Client: The target is the translation repressor RelE from Gallibacterium anatis: MAKFNLNAKNSFKRDAKKNLDLFFTAEWLEVINCLVNRISMPDKYCDHQLKGKLKVFRKCHVRPDLLLVYSVNEKLKQIELIRLASHSDLF

The starting nanobody, numbered sequentially, is: QVQLVESGGGLVQAGDSLRLSCAASGRTFSLTLMGWFRQAPGKERERVASILRDSGDTDYADSVKGRFTISRDNAKRTLYLQMNTLKPEDTAVYYCAATIGWVPIYWGQGTQVTVSS

Predicted structure:
């Protein structure tokens, strides 16, 4: 099993500044461990592929009102963190 | 790997100040987010303050705003917590914490702070 590297887009870094309380939580650690090890997330995170032109991206609920948008590059073994925001801020 | 070692705890009187230090060793240039947590007897561990290593942006628990200041010295690989106007309610074991690339989370062993009335 190959570990994937995490990379963060500047958009994620900007969003993260508004959510600094998240990154030491059990929920965040569980989500990130699943991504890095390519393990399916528990159902409570509602992980799924986005539709249409956004189908290269996935989203999950790290909190009920806080969504992580990310992508997976299998060739480079890389997870790209794109956005961390509420549904209304994303859509 | 990163190792975190806290120091600077002790017994002080209410109203006193105390400065905690957390020395980081290992692959510290990859640290992203650092923070201080505390755990009082019979209570859950709570976040006290966080700081982003690169930007220096900070966030504080409401109970310590205006009294505590988190800072870091990236050249010395050290995180600080300046605690002013200490109260008996601040009595706890204080833990340093950090992430590399947003995971994994690293913790120190803790330093005791006791504030007597």
């Amino acid at each position: 099993m190959a570990k994937f590297n995490l990379n963060a887009k500047n958009s994620f870094k900007r969003d993260a500044k508004k959510n600094l309380d998240l990154f030491f939580t059990a929920e965040w650690l569980e989500v990130i461990n699943c991504l890095v090890n390519r393990i399916s997330m528990p159902d409570k995170y509602c992980d799924h592929q986005l539709k249409g032109k956004l189908k290269v991206f996935r989203k999950c609920h790290v909190r009920p009102d806080l969504l992580l948008v990310y992508s997976v590059n299998e060739k480079l073994k890389q997870i790209e963190l794109i956005r961390l925001a509420s549904h209304s801020d994303l859509f | 790997q990163v190792q975190l070692v806290e120091s600077g705890g002790g017994l002080v009187q209410a109203g006193d100040s105390l400065r905690l230090s957390c020395a980081a060793s290992g692959r510290t240039f990859s640290l992203t987010l650092m923070g201080w947590f505390r755990q009082a007897p019979g209570k859950e561990r709570e976040r006290v303050a966080s700081i982003l290593r690169d930007s220096g942006d900070t966030d504080y628990a409401d109970s310590v705003k205006g009294r505590f200041t988190i800072s870091r010295d990236n050249a010395k690989r050290t995180l600080y917590l300046q605690m002013n106007t200490l109260k008996p309610e601040d009595t706890a074991v204080y833990y340093c914490a950090a992430t590399i690339g947003w995971v994994p989370i690293y913790w120190g062993q803790g330093t005791q702070v006791t504030v007597s009335s």

All structures and effects here come from computational predictions of the interface, not from measurements.

Is the L52Y variant predicted to be the better binder?

Consultant: No, predicted worse. The binder's Leu52, in CDR2, rests against the target's Lys17 and Leu20. Tyrosine yields no reliable pose, perhaps because its ring is too bulky there.

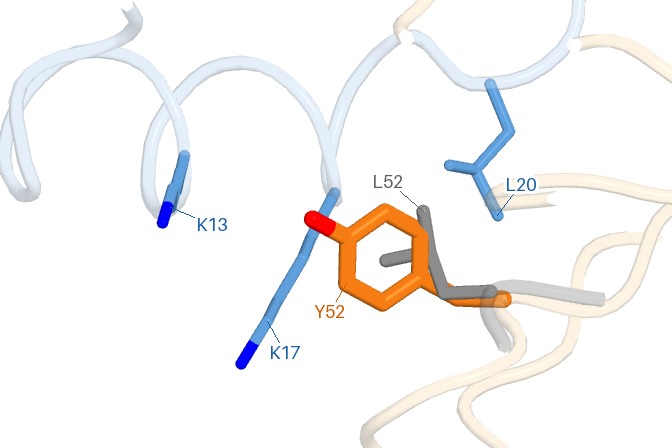
L52Y beside target Lys13, Lys17 and Leu20, with the old side chain gray, the new one orange and target residues blue. Dashes in these pictures mark polar contacts in a single prediction; a bond that most other predictions lack is treated as absent in the text.

Client: True or false: with I105L, the nanobody no longer binds as well as the incumbent, our best design so far.

Consultant: False; it is predicted to bind about as well. Neither isomer at this CDR3 position keeps steady contact with RelE.

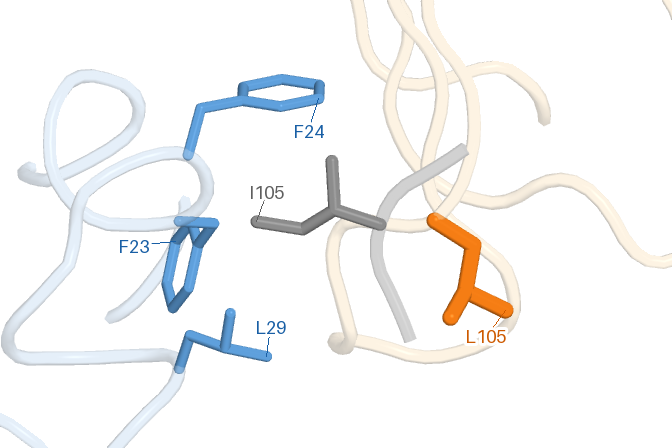
I105L with target Phe23, Phe24 and Leu29.

Client: What is the expected affinity change for I105V?

Consultant: An increase, so this becomes the incumbent. Valine makes no steady contact with the target either, leaving the gain unexplained by contacts.

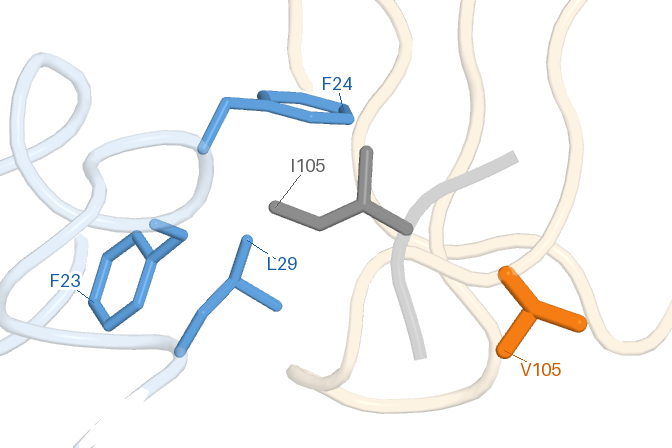
I105V with target Phe23, Phe24 and Leu29.

Client: What's the predicted effect of G35S on binding?

Consultant: Neutral. Gly35 in CDR1 only grazes the target's Phe24. Serine packs against that ring, and the binder's Asp57 gains packing on target Lys17, but neither brings a net benefit. We keep glycine.

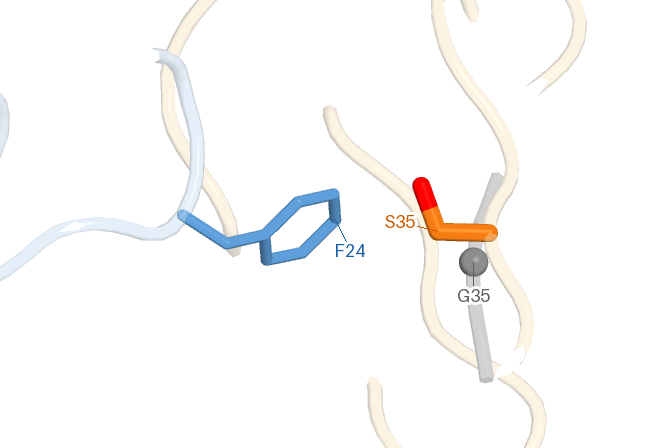
G35S with target Phe24.

Client: I'm curious whether A98L+T99G leaves the target bound more firmly.

Consultant: No, far less firmly in the prediction, with no dependable pose. In the incumbent's CDR3, Ala98 brushes the target's Phe24 and Thr99 lies against it. Leucine could crowd the loop, while glycine removes a packing side chain and adds flexibility. Either might be responsible.

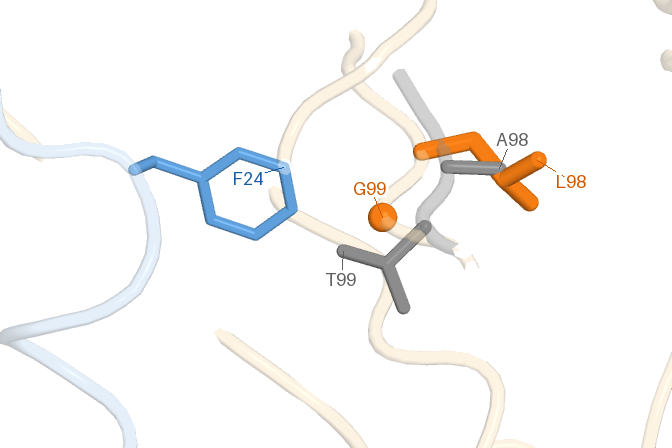
A98L+T99G with target Phe24.

Client: Does P104S improve the fit with the target?

Consultant: No, predicted binding worsens. Pro104 in CDR3 sits against the target's Phe24 and Leu29. Serine holds neither, although the binder's Val105 now reaches Phe24. Proline probably supplies both a nonpolar surface and a useful backbone shape.

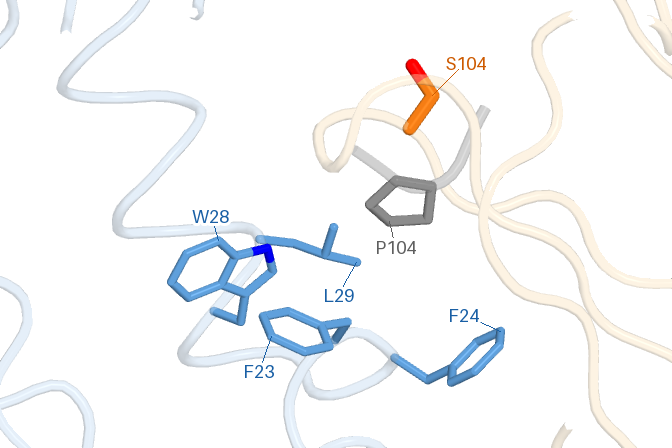
P104S with target Phe23, Phe24, Trp28 and Leu29.

Client: Is A97W+P104W predicted to be the better binder?

Consultant: No, predicted far worse. Both original CDR3 residues touch the target's Phe24, and Pro104 also meets Leu29. With two tryptophans, no convincing pose emerges. Overcrowding is plausible, though I can't assign it to either mutation.

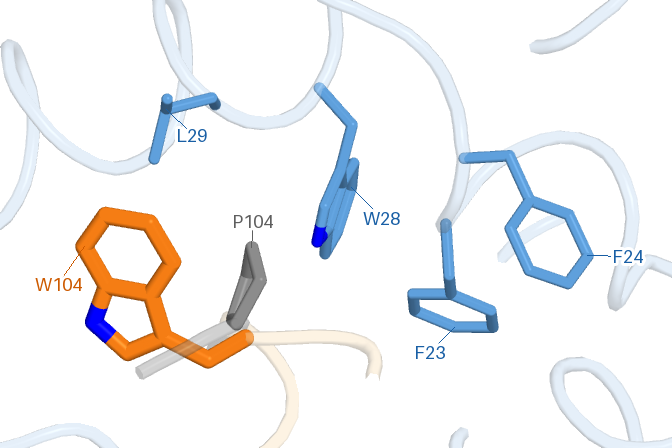
P104W with target Phe23, Phe24, Trp28 and Leu29.

Client: True or false: V103A weakens binding relative to the incumbent.

Consultant: True, in the prediction. Alanine still touches the target's Ile32, as valine does, but neighboring Pro104 loses target Phe24 and Leu29, and Val105 takes them over. That suggests valine's larger side chain helps seat CDR3.

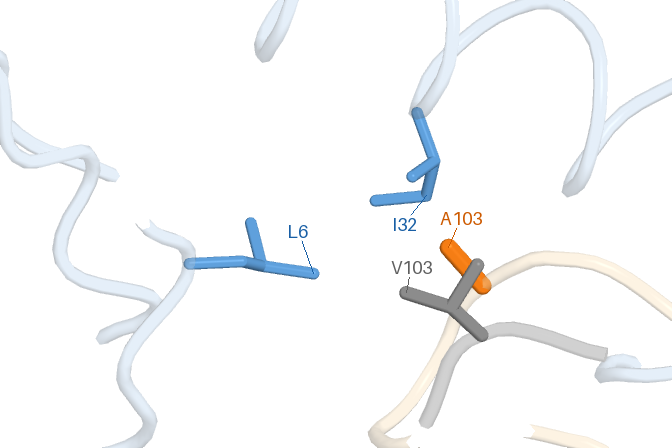
V103A with target Leu6 and Ile32.

Client: What affinity change is expected for L52G?

Consultant: A decrease. Glycine gives up leucine's packing on the target's Lys17 and only skims Leu20. The binder's Trp102 picks up target Leu81, without making up the difference. With tyrosine also worse, position 52 seems to favor a medium-sized side chain.

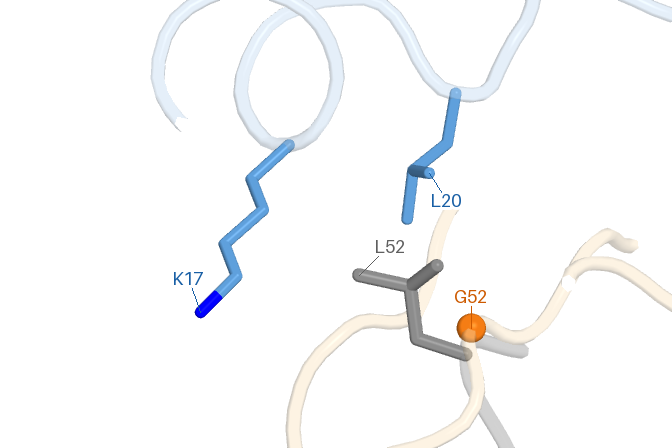
L52G with target Lys17 and Leu20.

Client: How does W102L affect predicted binding?

Consultant: Negatively, and by a wide margin. Trp102 in CDR3 nestles against the target's Phe12, Ala16 and Phe23, with a backbone hydrogen bond linking it to Trp28. Leucine gives no trustworthy pose. It is hydrophobic too, but probably cannot cover the surface that the broad indole ring does.

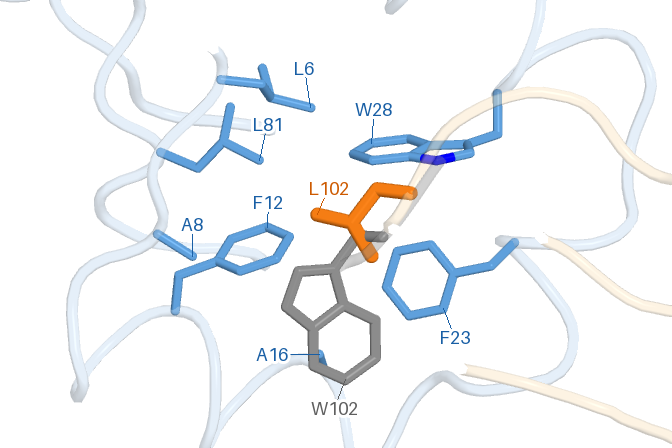
W102L with target Leu6, Ala8, Phe12, Ala16, Phe23, Trp28 and Leu81.

Client: I'd appreciate your insight on whether L33V leaves RelE more firmly bound.

Consultant: Yes, more firmly as modelled, making it the new incumbent. Valine keeps this CDR1 position's contacts with the target's Phe23 and Phe24. Meanwhile, the binder's Ser50 gains packing on target Leu20 and a hydrogen bond to its backbone, and Asp57 gains packing on target Lys17. The shorter side chain may let CDR2 settle closer.

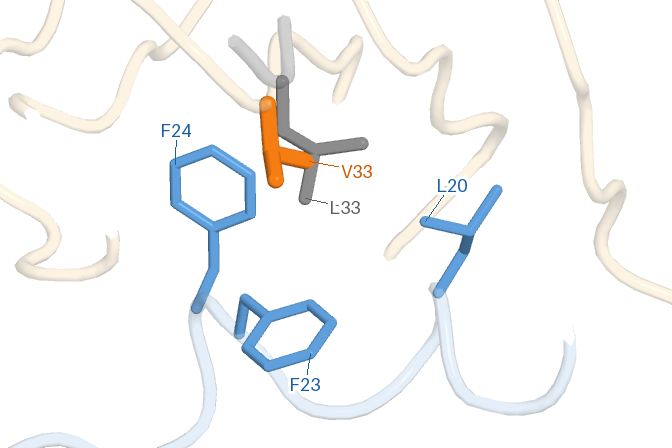
L33V with target Leu20, Phe23 and Phe24.

Client: Does S55G+A98F improve complementarity at the interface?

Consultant: No, computed binding worsens. Ser55 in CDR2 has a glancing contact with the target's Lys17, which glycine drops, while Phe98 touches Phe24 as faintly as alanine does. The binder also loses Asp57's salt bridge to Lys17 and Asp59's packing on Leu20. CDR2 may be shifting, through either mutation.

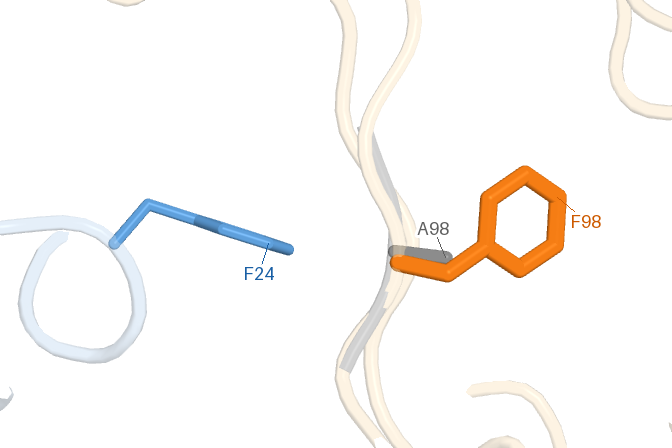
A98F with target Phe24.

Client: Is V33R+L52E predicted to bind better?

Consultant: No, predicted far worse, with no credible pose. Val33 normally meets the target's Phe23 and Phe24, and Leu52 its Lys17 and Leu20. Both become charged, and burying charge against largely nonpolar surfaces is usually costly. Their separate effects are unknown.

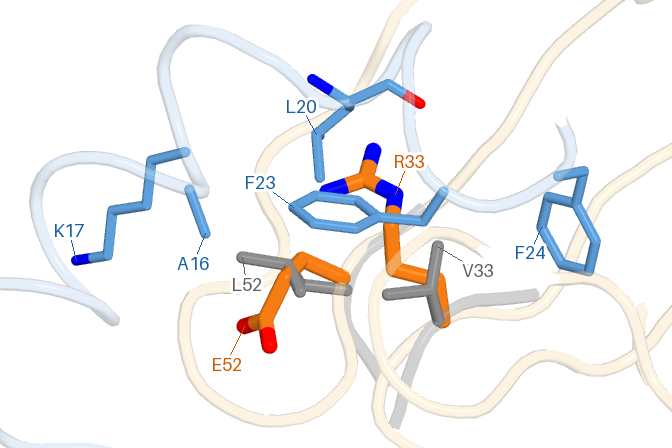
V33R+L52E laid onto the earlier design's pose, with target Ala16, Lys17, Leu20, Phe23 and Phe24.

Client: True or false: with L52D, binding falls below the incumbent's.

Consultant: True; it is predicted to bind far less well, and no pose is reliable. The target's Lys17 might seem to invite an acid, but Leu52 probably uses that lysine's hydrocarbon stem, together with Leu20, as a nonpolar surface. Aspartate suits that poorly.

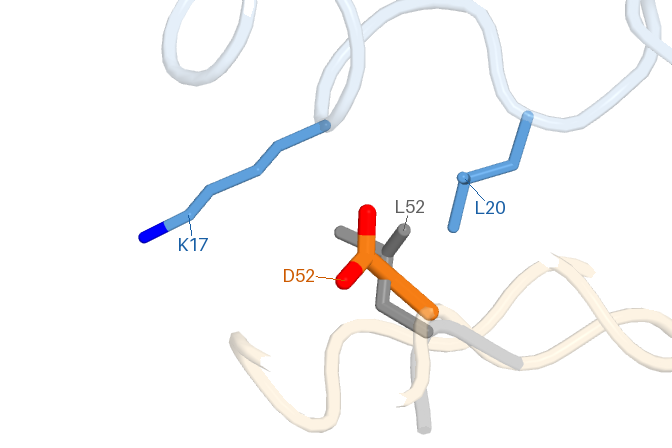
L52D laid onto the earlier design's pose, with target Lys17 and Leu20.

Client: What is the expected affinity change for M34I+S50Y?

Consultant: A large decrease, without a dependable pose. Met34 in CDR1 has only marginal contact with the target's Phe24, whereas Ser50 in CDR2 fits against Leu20 and hydrogen-bonds to its backbone. Tyrosine may be too large for that arrangement, though isoleucine could also disturb the fold.

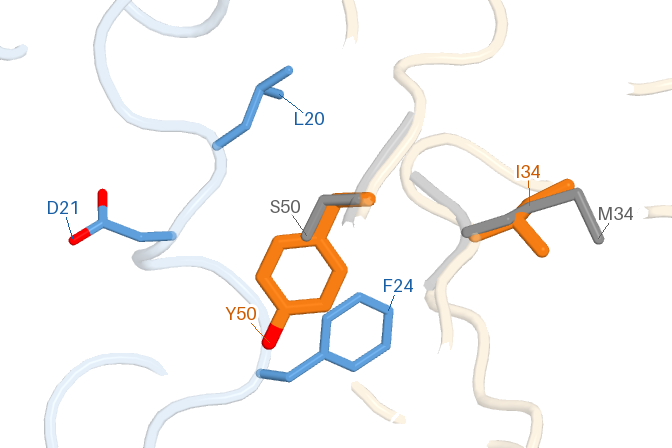
M34I+S50Y laid onto the earlier design's pose, with target Leu20, Asp21 and Phe24.

Client: What's the predicted effect of D57V+G101N?

Consultant: Positive, so both mutations join the incumbent. In CDR2, Val57 gives up aspartate's salt bridge to the target's Lys17 but still packs against it. In CDR3, where Gly101 has no lasting contact, asparagine hydrogen-bonds to the backbone of target Leu6. Either could drive the gain, but this combination does without the salt bridge.

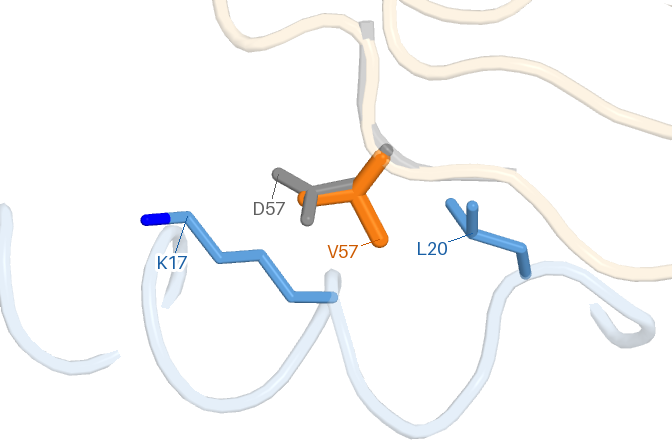
D57V with target Lys17 and Leu20.

Client: I wonder whether S50D+P104L holds the target more firmly.

Consultant: No, less firmly in the model. Asp50 still touches the target's Leu20 but loses serine's hydrogen bond, as expected when a charged carboxylate replaces a hydrogen donor. Leu104 loses proline's contacts with target Phe24 and Leu29. The binder's Val105 takes those up, and Val103 reaches target Leu6, apparently without compensating. Both mutations could contribute.

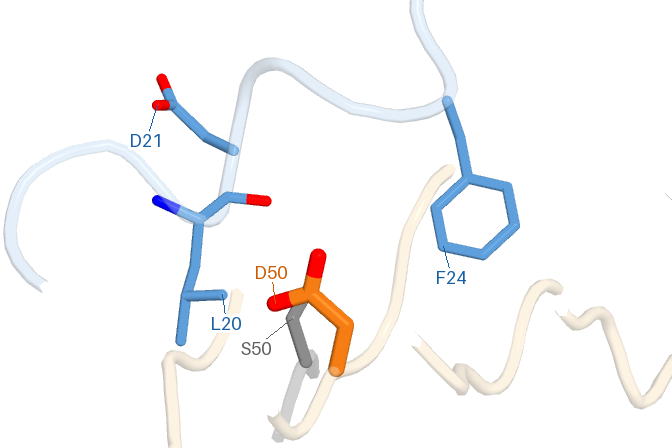
S50D with target Leu20, Asp21 and Phe24.

Client: Which design comes out best overall?

Consultant: The one carrying L33V+D57V+G101N+I105V: QVQLVESGGGLVQAGDSLRLSCAASGRTFSLTVMGWFRQAPGKERERVASILRDSGVTDYADSVKGRFTISRDNAKRTLYLQMNTLKPEDTAVYYCAATINWVPVYWGQGTQVTVSS

It is predicted to bind far better than the start, with moderate confidence in the modelled interface.

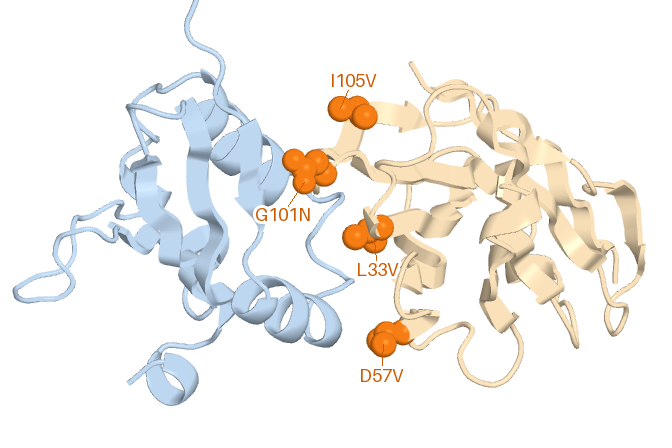
The final complex, with the target pale blue, the binder pale orange and side chains differing from the start as orange spheres.

Client: What does this target want from a binder?

Consultant: The predictions favor close, mostly nonpolar packing. The binder's Trp102 appears to be an anchor, with its large ring against the target's Ala8, Phe12, Ala16 and Phe23. Target Phe24 is surrounded by the binder's Val33, Phe37, Ala97, Thr99 and Pro104, mostly compact side chains. Val103 covers target Ile32, and valine is preferred at binder position 105, for unclear reasons.

Against the target's Lys17 and Leu20, they favor a medium aliphatic side chain, Leu52, with Val57 and Asp59 alongside, while framework Arg47 touches target Asp21. Small hydrogen-bonding side chains appear to suit the target's backbone: Ser50 at Leu20 and Asn101 at Leu6.

They disfavor shrinking Trp102 or Val103, replacing Pro104, and putting glycine, tyrosine or an acid at position 52. Added bulk at 50, 97 or 98 and charge at 33 or 50 also look risky, though those appear only in paired mutations.